# Mutants of a minibinder against a Ceratocystidaceae glutaredoxin domain-containing protein

The target is a glutaredoxin domain-containing protein from Ceratocystidaceae.

Target sequence: MTSATERVAELTKEPIVLFTKSWCPYCTDSKNVFKKLGYQFTVYDLDQMSDGNELQDALEQVTGQRTVPNNFIGGKSVGGNSDLQALYAKGKLAGLLEAAGAVKV

Starting binder sequence: SGEGRRALRTEIRMLRRSIRQARGIPEFGDEGMRELRELLREQREALRNATDEEMKEAAKEFEEEAHEIMEKYLPN

Co-folded model of the target and the binder:
């Protein structure tokens, strides 16, 4: 069994990773930030995964946040949709994406 | 307006979209819909009555509350 920390680290190796649920409009809003900026990003829909509940528990343990979306940039959570929107509005998102080696599509 | 008002208006917009989506989901039910509508009422009251700093903090709490309601009625 891989520890919660190791599982999250494995899944968040890509520059931009979102943990989401398929029914969540807040998750859609977060995805749209990266889509509008033209970045490639990885999505894990917890409600479509057999281990989704365990992952949600792991994400809470690692990040302190159980809710979705949980947005990761460069292997670190930047929080939910409201956190991501705030970073974008303040002009801080571009620097985080550059430091993470984010890939444009 | 300020940063808090903008954040709260974003939350109101997102909750309205959630309500619209939930109308098309039979599993959500009348009880879930009433909880979402009551949350929307609370968000609108905060927009009218809270300070900008209070709105900024409240926006994060409202997002979490909306998630809890949705998850209660739409678990995976």
């Amino acid at each position: 069994m891989t520890s919660a920390t190791e599982r999250v680290a494995e899944l968040t190796k890509e520059p931009i990773v979102l943990f989401t649920k398929s029914w969540c409009p807040y998750c859609t809003d977060s995805k749209n930030v990266f889509k509008k900026l033209g970045y490639q990003f990885t999505v894990y829909d917890l409600d479509q995964m057999s281990d989704g509940n365990e992952l949600q528990d792991a994400l809470e343990q690692v990040t302190g946040q159980r809710t979705v979306p949980n947005n990761f940039i460069g292997g670190k959570s930047v929080g939910g949709n409201s956190d991501l929107q705030a970073l974008y509005a303040k002009g801080k998102l571009a620097g985080l994406l550059e430091a993470a080696g984010a890939v444009k599509v | 307006s300020g940063e808090g008002r903008r954040a709260l208006r974003t939350e109101i917009r997102m909750l309205r979209r959630s309500i619209r989506q939930a109308r098309g989901i039979p599993e959500f039910g009348d009880e879930g819909m009433r909880e979402l509508r009551e949350l929307l009422r609370e968000q609108r009251e905060a927009l009218r009555n809270a300070t900008d700093e209070e709105m900024k903090e409240a926006a994060k709490e409202f997002e979490e509350e909306a998630h809890e309601i949705m998850e209660k009625y739409l678990p995976n």

All structures and outcomes here are computed predictions, not measurements of binding.

## The helical face opposite target Y26

The first mutant, E11->V with R13->F, is predicted to be a far weaker binder than the starting design, which remains the baseline. In the binder's helix 1, E11 hydrogen-bonds to target Y26 and R13 forms a salt bridge with target D29. Neither hydrophobic replacement can do the same, and the mutant cannot be placed reliably on the target. Either mutation may be responsible.

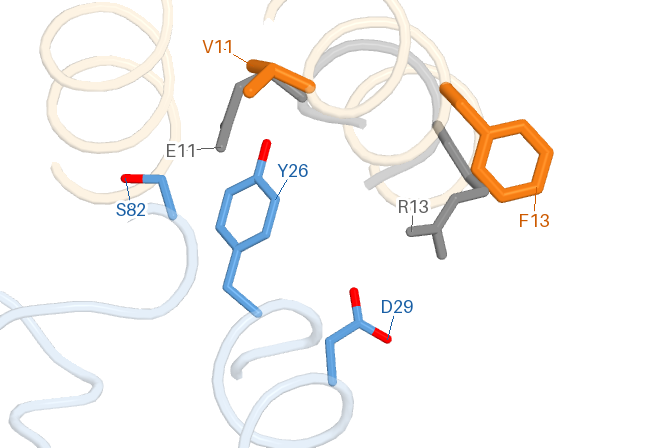
E11->V and R13->F with target Y26, D29 and S82, showing old side chains in gray, new ones in orange and target residues in blue. These views use one predicted model apiece and draw its polar contacts as dashes; the text goes by what most predictions agree on, which may be fewer bonds.

Modelling E63->L suggests far poorer binding. Binder E63, in helix 3, lies against target Y26 and N81 and hydrogen-bonds to S82 and to the backbone of N81 and S82. Leucine offers similar bulk without hydrogen-bond acceptors, which probably explains why no dependable complex emerges.

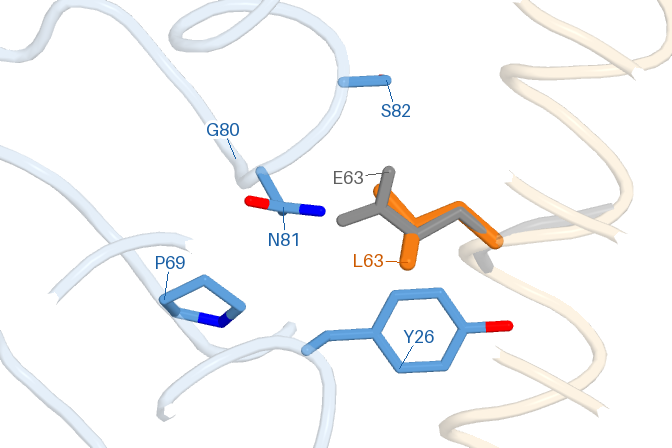
E63->L laid onto the baseline's pose, with target Y26, N81 and S82.

## Helix 3 near target K21 and V68

For the E71->R mutant, predicted affinity falls sharply. Binder E71 forms a salt bridge with target K21, rests against W23 and hydrogen-bonds to Q56. The mutant's placement is uncertain, plausibly because arginine puts a positive charge beside that lysine.

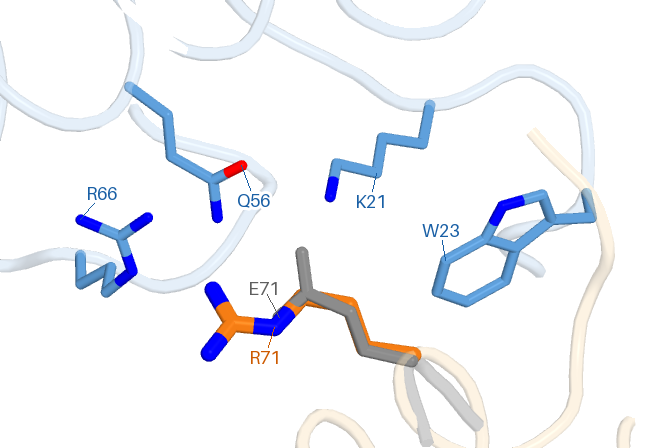
E71->R laid onto the baseline's pose, with target K21, W23 and Q56.

When H67->Q is applied, contact with the target is expected to strengthen, and this mutant becomes the baseline. Binder H67 touches target T67 and V68 and hydrogen-bonds to the V68 backbone. Glutamine keeps that bond and the T67 contact while reaching Y26, and binder K60 settles against target D83. The flexible amide may fit this site more easily than a ring.

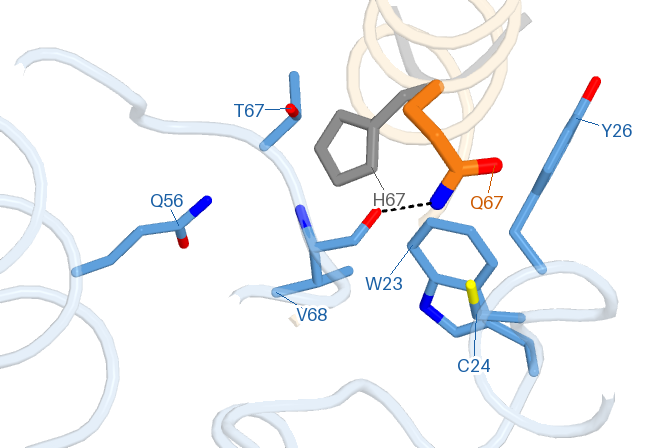
H67->Q with target Y26, T67 and V68.

As a variant of the new baseline, E71->Y is predicted to be a far weaker binder. The model finds no convincing arrangement of the two chains. Tyrosine can hydrogen-bond but cannot replace the salt bridge to target K21, so losing the negative charge is the likely cost.

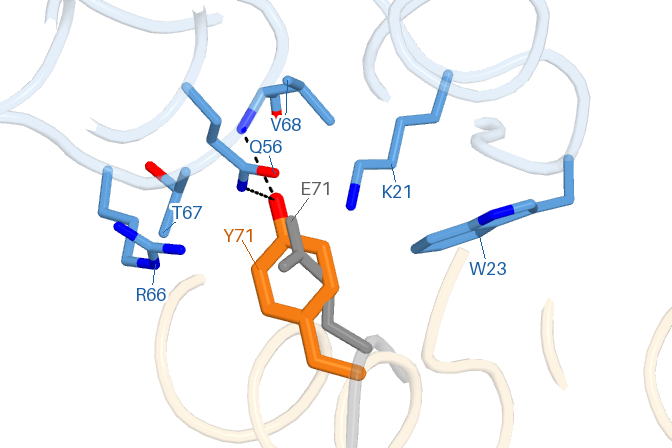
E71->Y with target K21, W23 and Q56.

## Loops and flanking helical positions

Modelling I25->E with E45->R suggests better binding, and both are carried forward. Neither binder position, in a loop and in helix 2 respectively, touches the target consistently before or after. Elsewhere, the backbone of binder P75 gains a hydrogen bond to target W23, and binder K56 no longer sits near the like-charged target K90. Any benefit appears indirect and cannot be assigned to either mutation.

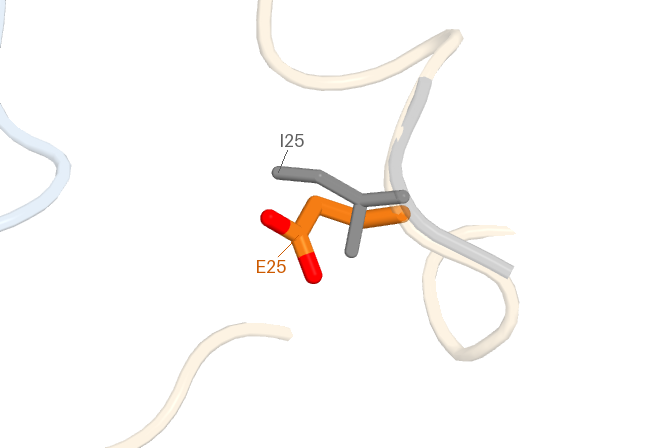
I25->E, with no target residue close enough to be drawn.

For L15->F with L74->D, predicted affinity drops steeply. Binder L15, in helix 1, only grazes target Y26, while L74, in the C-terminal loop, rests against target W23. The mutant has no well-defined binding mode. A carboxylate is a poor substitute for leucine against an indole ring, although the bulkier F15 could also be at fault.

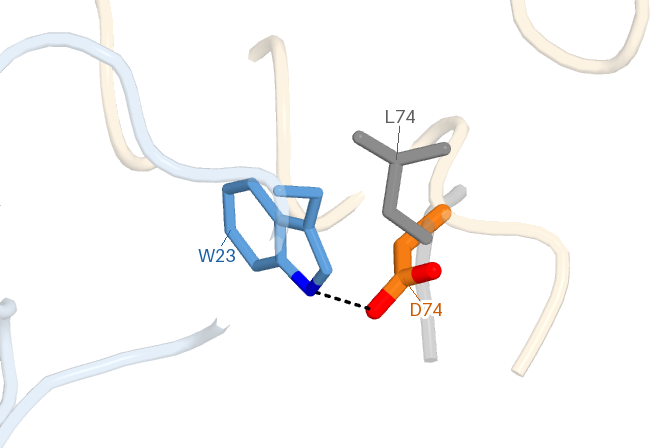
L74->D with target W23.

## Around target P25 and Y26

With E11->D and E63->R applied, binding is expected to weaken greatly. In this baseline, binder E11 only brushes target Y26 and S82, whereas E63 retains its hydrogen bonds to N81 and S82. No reliable complex is obtained. Reversing the charge at 63 is a plausible cause, but the shortening at 11 is not tested separately.

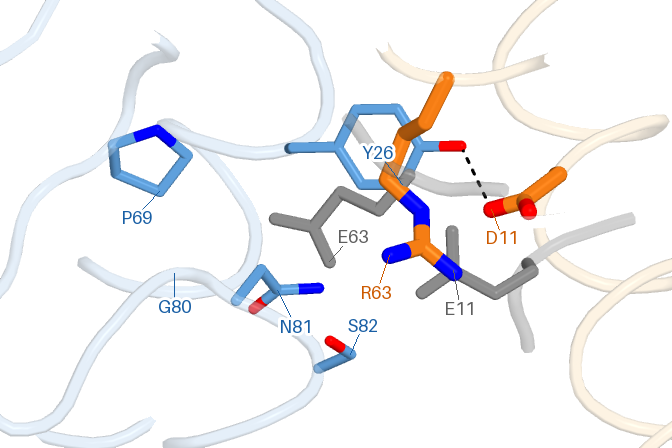
E63->R and E11->D with target Y26, N81 and S82.

The A66->I mutant is predicted to be a stronger binder and becomes the baseline. Binder A66, in helix 3, sits against target Y26, yet the larger isoleucine touches that ring only lightly. Binder E11 now lies against Y26, and binder R17 gains a hydrogen bond to the target P25 backbone and a salt bridge with D29. Binder K60 loses target D83, and binder E63 loses its bond to the N81 backbone. Isoleucine may shift the binder in a way that favors helix 1.

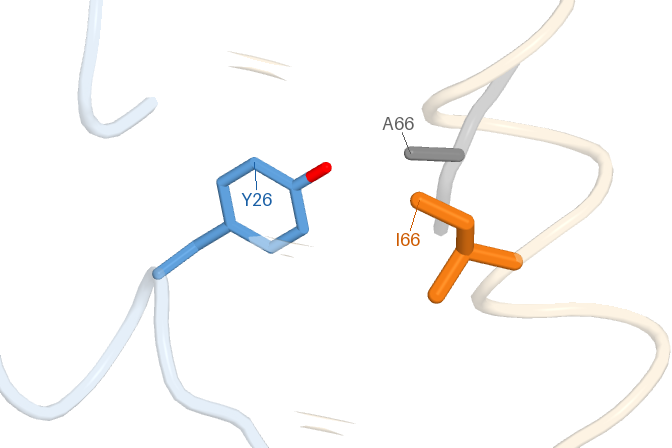
A66->I with target Y26.

Modelling M14->R with N76->Q suggests much poorer binding. Binder M14 covers target P25 and Y26, and the terminal N76 contacts target D47 and hydrogen-bonds to N53. The mutant's position on the target is unresolved. A charged group may suit the two rings poorly, but the effects of the mutations cannot be separated.

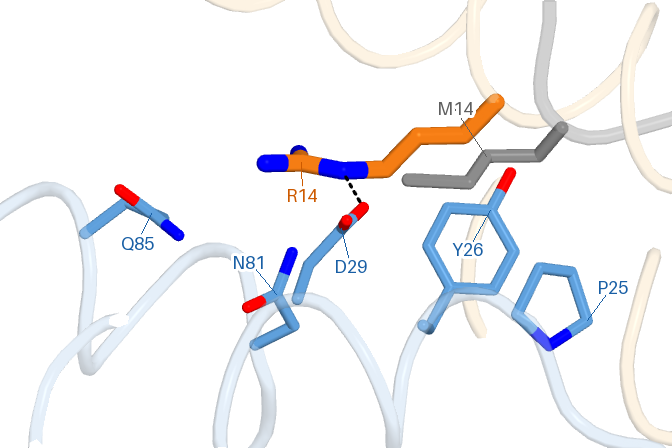
M14->R with target P25, Y26 and D29.

For M14->Y, predicted affinity stays about level, and the baseline keeps methionine. Tyrosine preserves the contacts with target P25 and Y26, reaches D29, and hydrogen-bonds to D29 and N81. Binder N76 also gains a bond to target Q56. The added bonds bring no clear benefit, so covering the two rings may be what matters at this position.

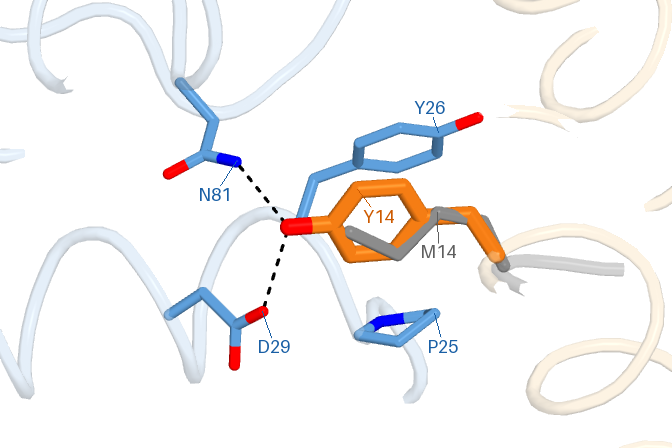
M14->Y with target P25, Y26, D29 and N81.

When E63->K and N76->Q are applied, binding should weaken markedly, according to the model. Binder K63 touches target Y26, as the glutamate does, and adds a hydrogen bond to S82. Binder Q76 loses the bond to target N53 and only skims D47. Both mutations are suspect, since N76->Q and the loss of the acid at 63 each occur in other poorly performing mutants.

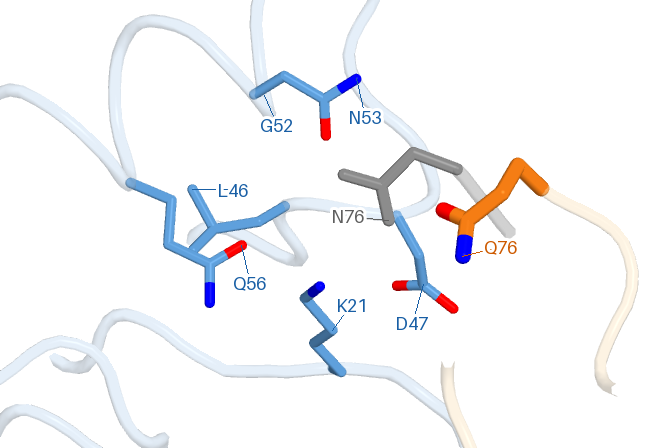
N76->Q with target D47 and N53.

As a variant of the baseline, I66->R is predicted to be a far weaker binder. Binder I66 has only slight contact with target Y26, yet its replacement leaves no credible docking arrangement. Since alanine and isoleucine are both accommodated, a long, charged side chain probably fits this space badly.

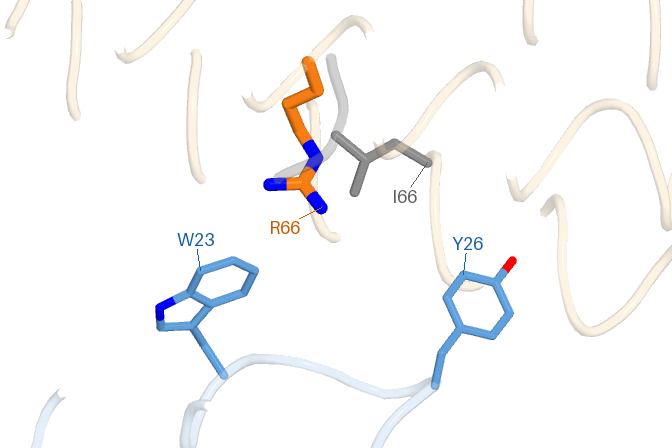
I66->R with target W23 and Y26.

## The surfaces around target W23 and Y26

Modelling E71->F suggests poorer binding. Phenylalanine lies against target K21, W23 and T67 but gives up the salt bridge to K21 and the hydrogen bond to Q56. Nonpolar contact apparently does not make up for them.

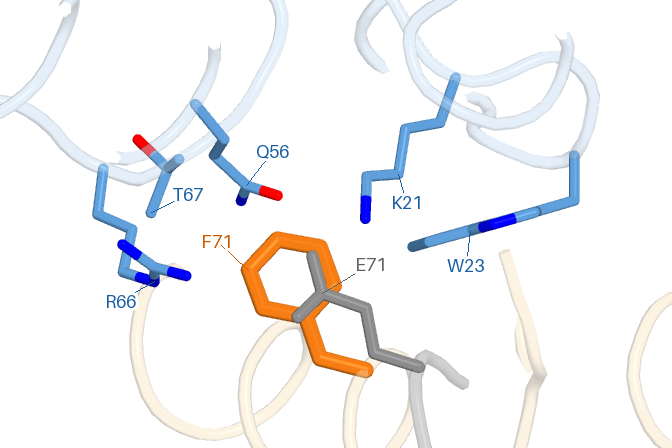
E71->F with target K21, W23, Q56 and T67.

For E11->R, predicted affinity falls a long way. Binder E11 both touches and hydrogen-bonds to target Y26, and with arginine the complex is no longer modelled with confidence. This single mutation suggests that a longer, positive hydrogen-bond donor cannot stand in for the carboxylate.

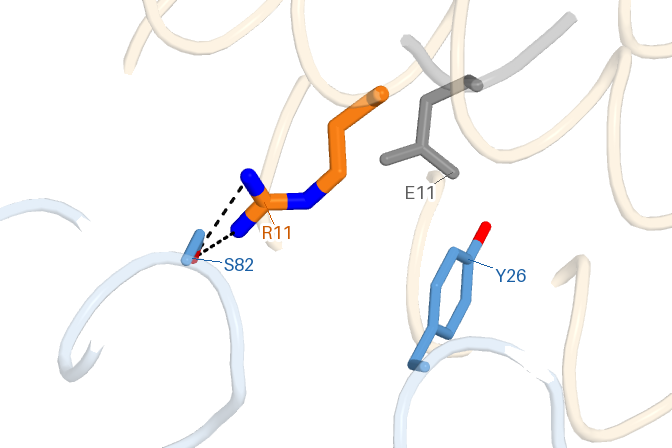
E11->R with target Y26 and S82.

With E11->Y and M70->F applied, binding is expected to weaken substantially. Binder Y11 makes no lasting contact with the target, while F70, in helix 3, meets target W23 as methionine does. Binder M14 and R17 lose their contact and backbone hydrogen bond, respectively, with target P25, and N76 leaves target D47, although K60 regains its salt bridge with target D83. The pattern suggests a loosened helix 1, but F70 may contribute.

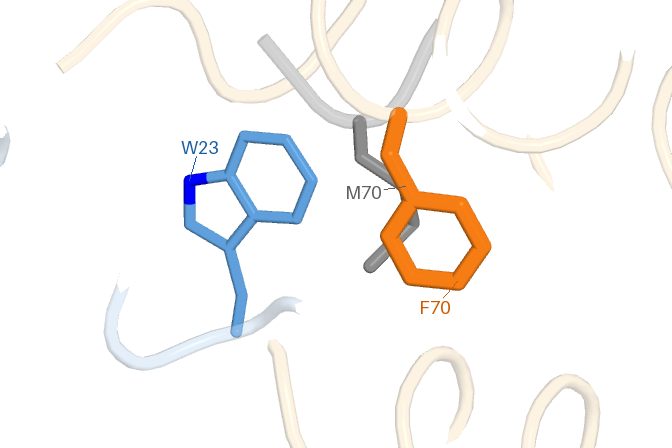
M70->F with target W23.

The Q21->Y mutant is predicted to be a stronger binder and becomes the baseline. Both side chains at this helix 1 position rest against target W23, so no new partner explains the gain. An aromatic ring may simply offer the indole a broader surface than an amide does.

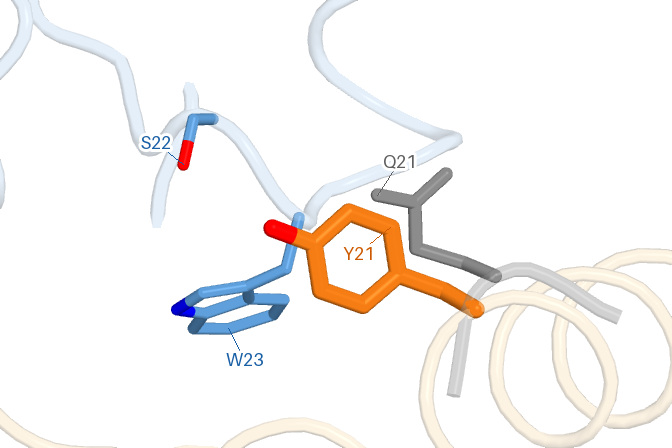
Q21->Y with target S22 and W23.

Modelling E11->M with Y21->I suggests far poorer binding, and the binder finds no settled position. Methionine cannot match the hydrogen bond from binder E11 to target Y26, and isoleucine removes the ring beside target W23. Either loss could account for the result.

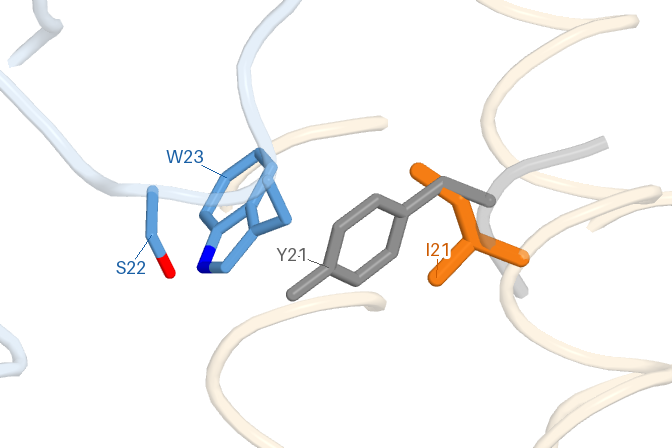
Y21->I with target S22 and W23.

For E71->D, predicted affinity is essentially unchanged, and the baseline keeps glutamate. Aspartate retains the salt bridge with target K21 but loses the W23 contact and the bond to Q56, which binder N76 now engages. Set beside arginine, tyrosine and phenylalanine, this points to negative charge as the main requirement at 71.

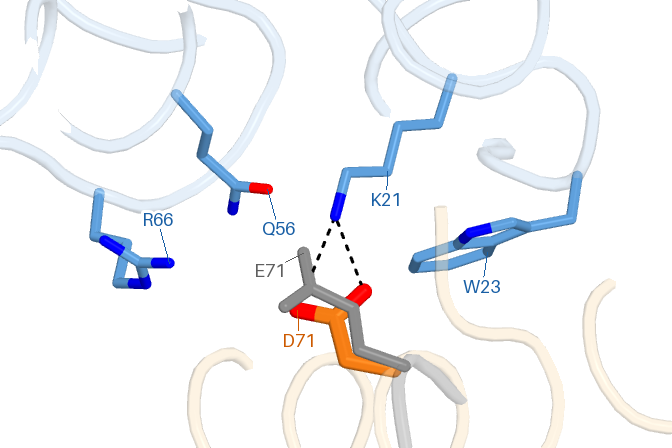
E71->D with target K21, W23 and Q56.

## The whole interface

The best design carries H67->Q, I25->E, E45->R, A66->I and Q21->Y. It is predicted to bind far better than the starting design, and its interface is modelled with confidence.

Final binder sequence: SGEGRRALRTEIRMLRRSIRYARGEPEFGDEGMRELRELLREQRRALRNATDEEMKEAAKEFEEEIQEIMEKYLPN

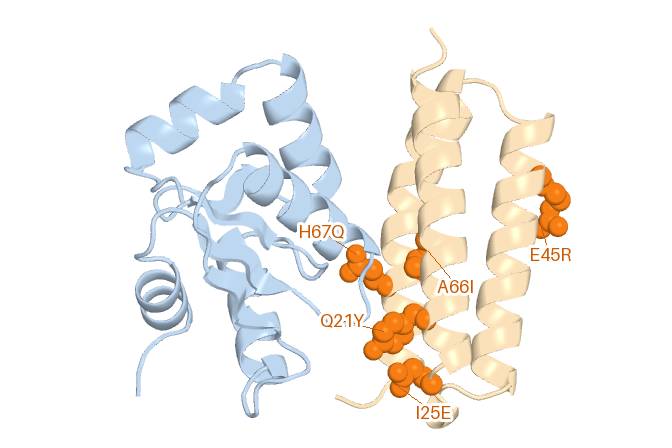
The final complex, with the target pale blue, the binder pale orange and side chains that differ from the start as orange spheres.

The predictions favor a binder that covers target W23, P25 and Y26 with largely nonpolar surface. Binder Y21, M70 and L74 surround W23, with tyrosine preferred to glutamine at 21. Methionine or tyrosine at 14 covers P25 and Y26, and isoleucine is favored over alanine at nearby 66.

Polar side chains anchor this patch. The models favor an acid at binder 71 for target K21, glutamine at 67 for the target V68 backbone, and glutamates at 11 and 63 beside target Y26. Binder R17 bridges to target D29 and bonds to the P25 backbone, though it is never mutated.

The clearest changes to avoid are arginine at binder 11, 66 or 71, leucine at 63, and aromatic residues at 71. Arginine at 14, aspartate at 74 and glutamine at 76 are also doubtful, but appear only in double mutants.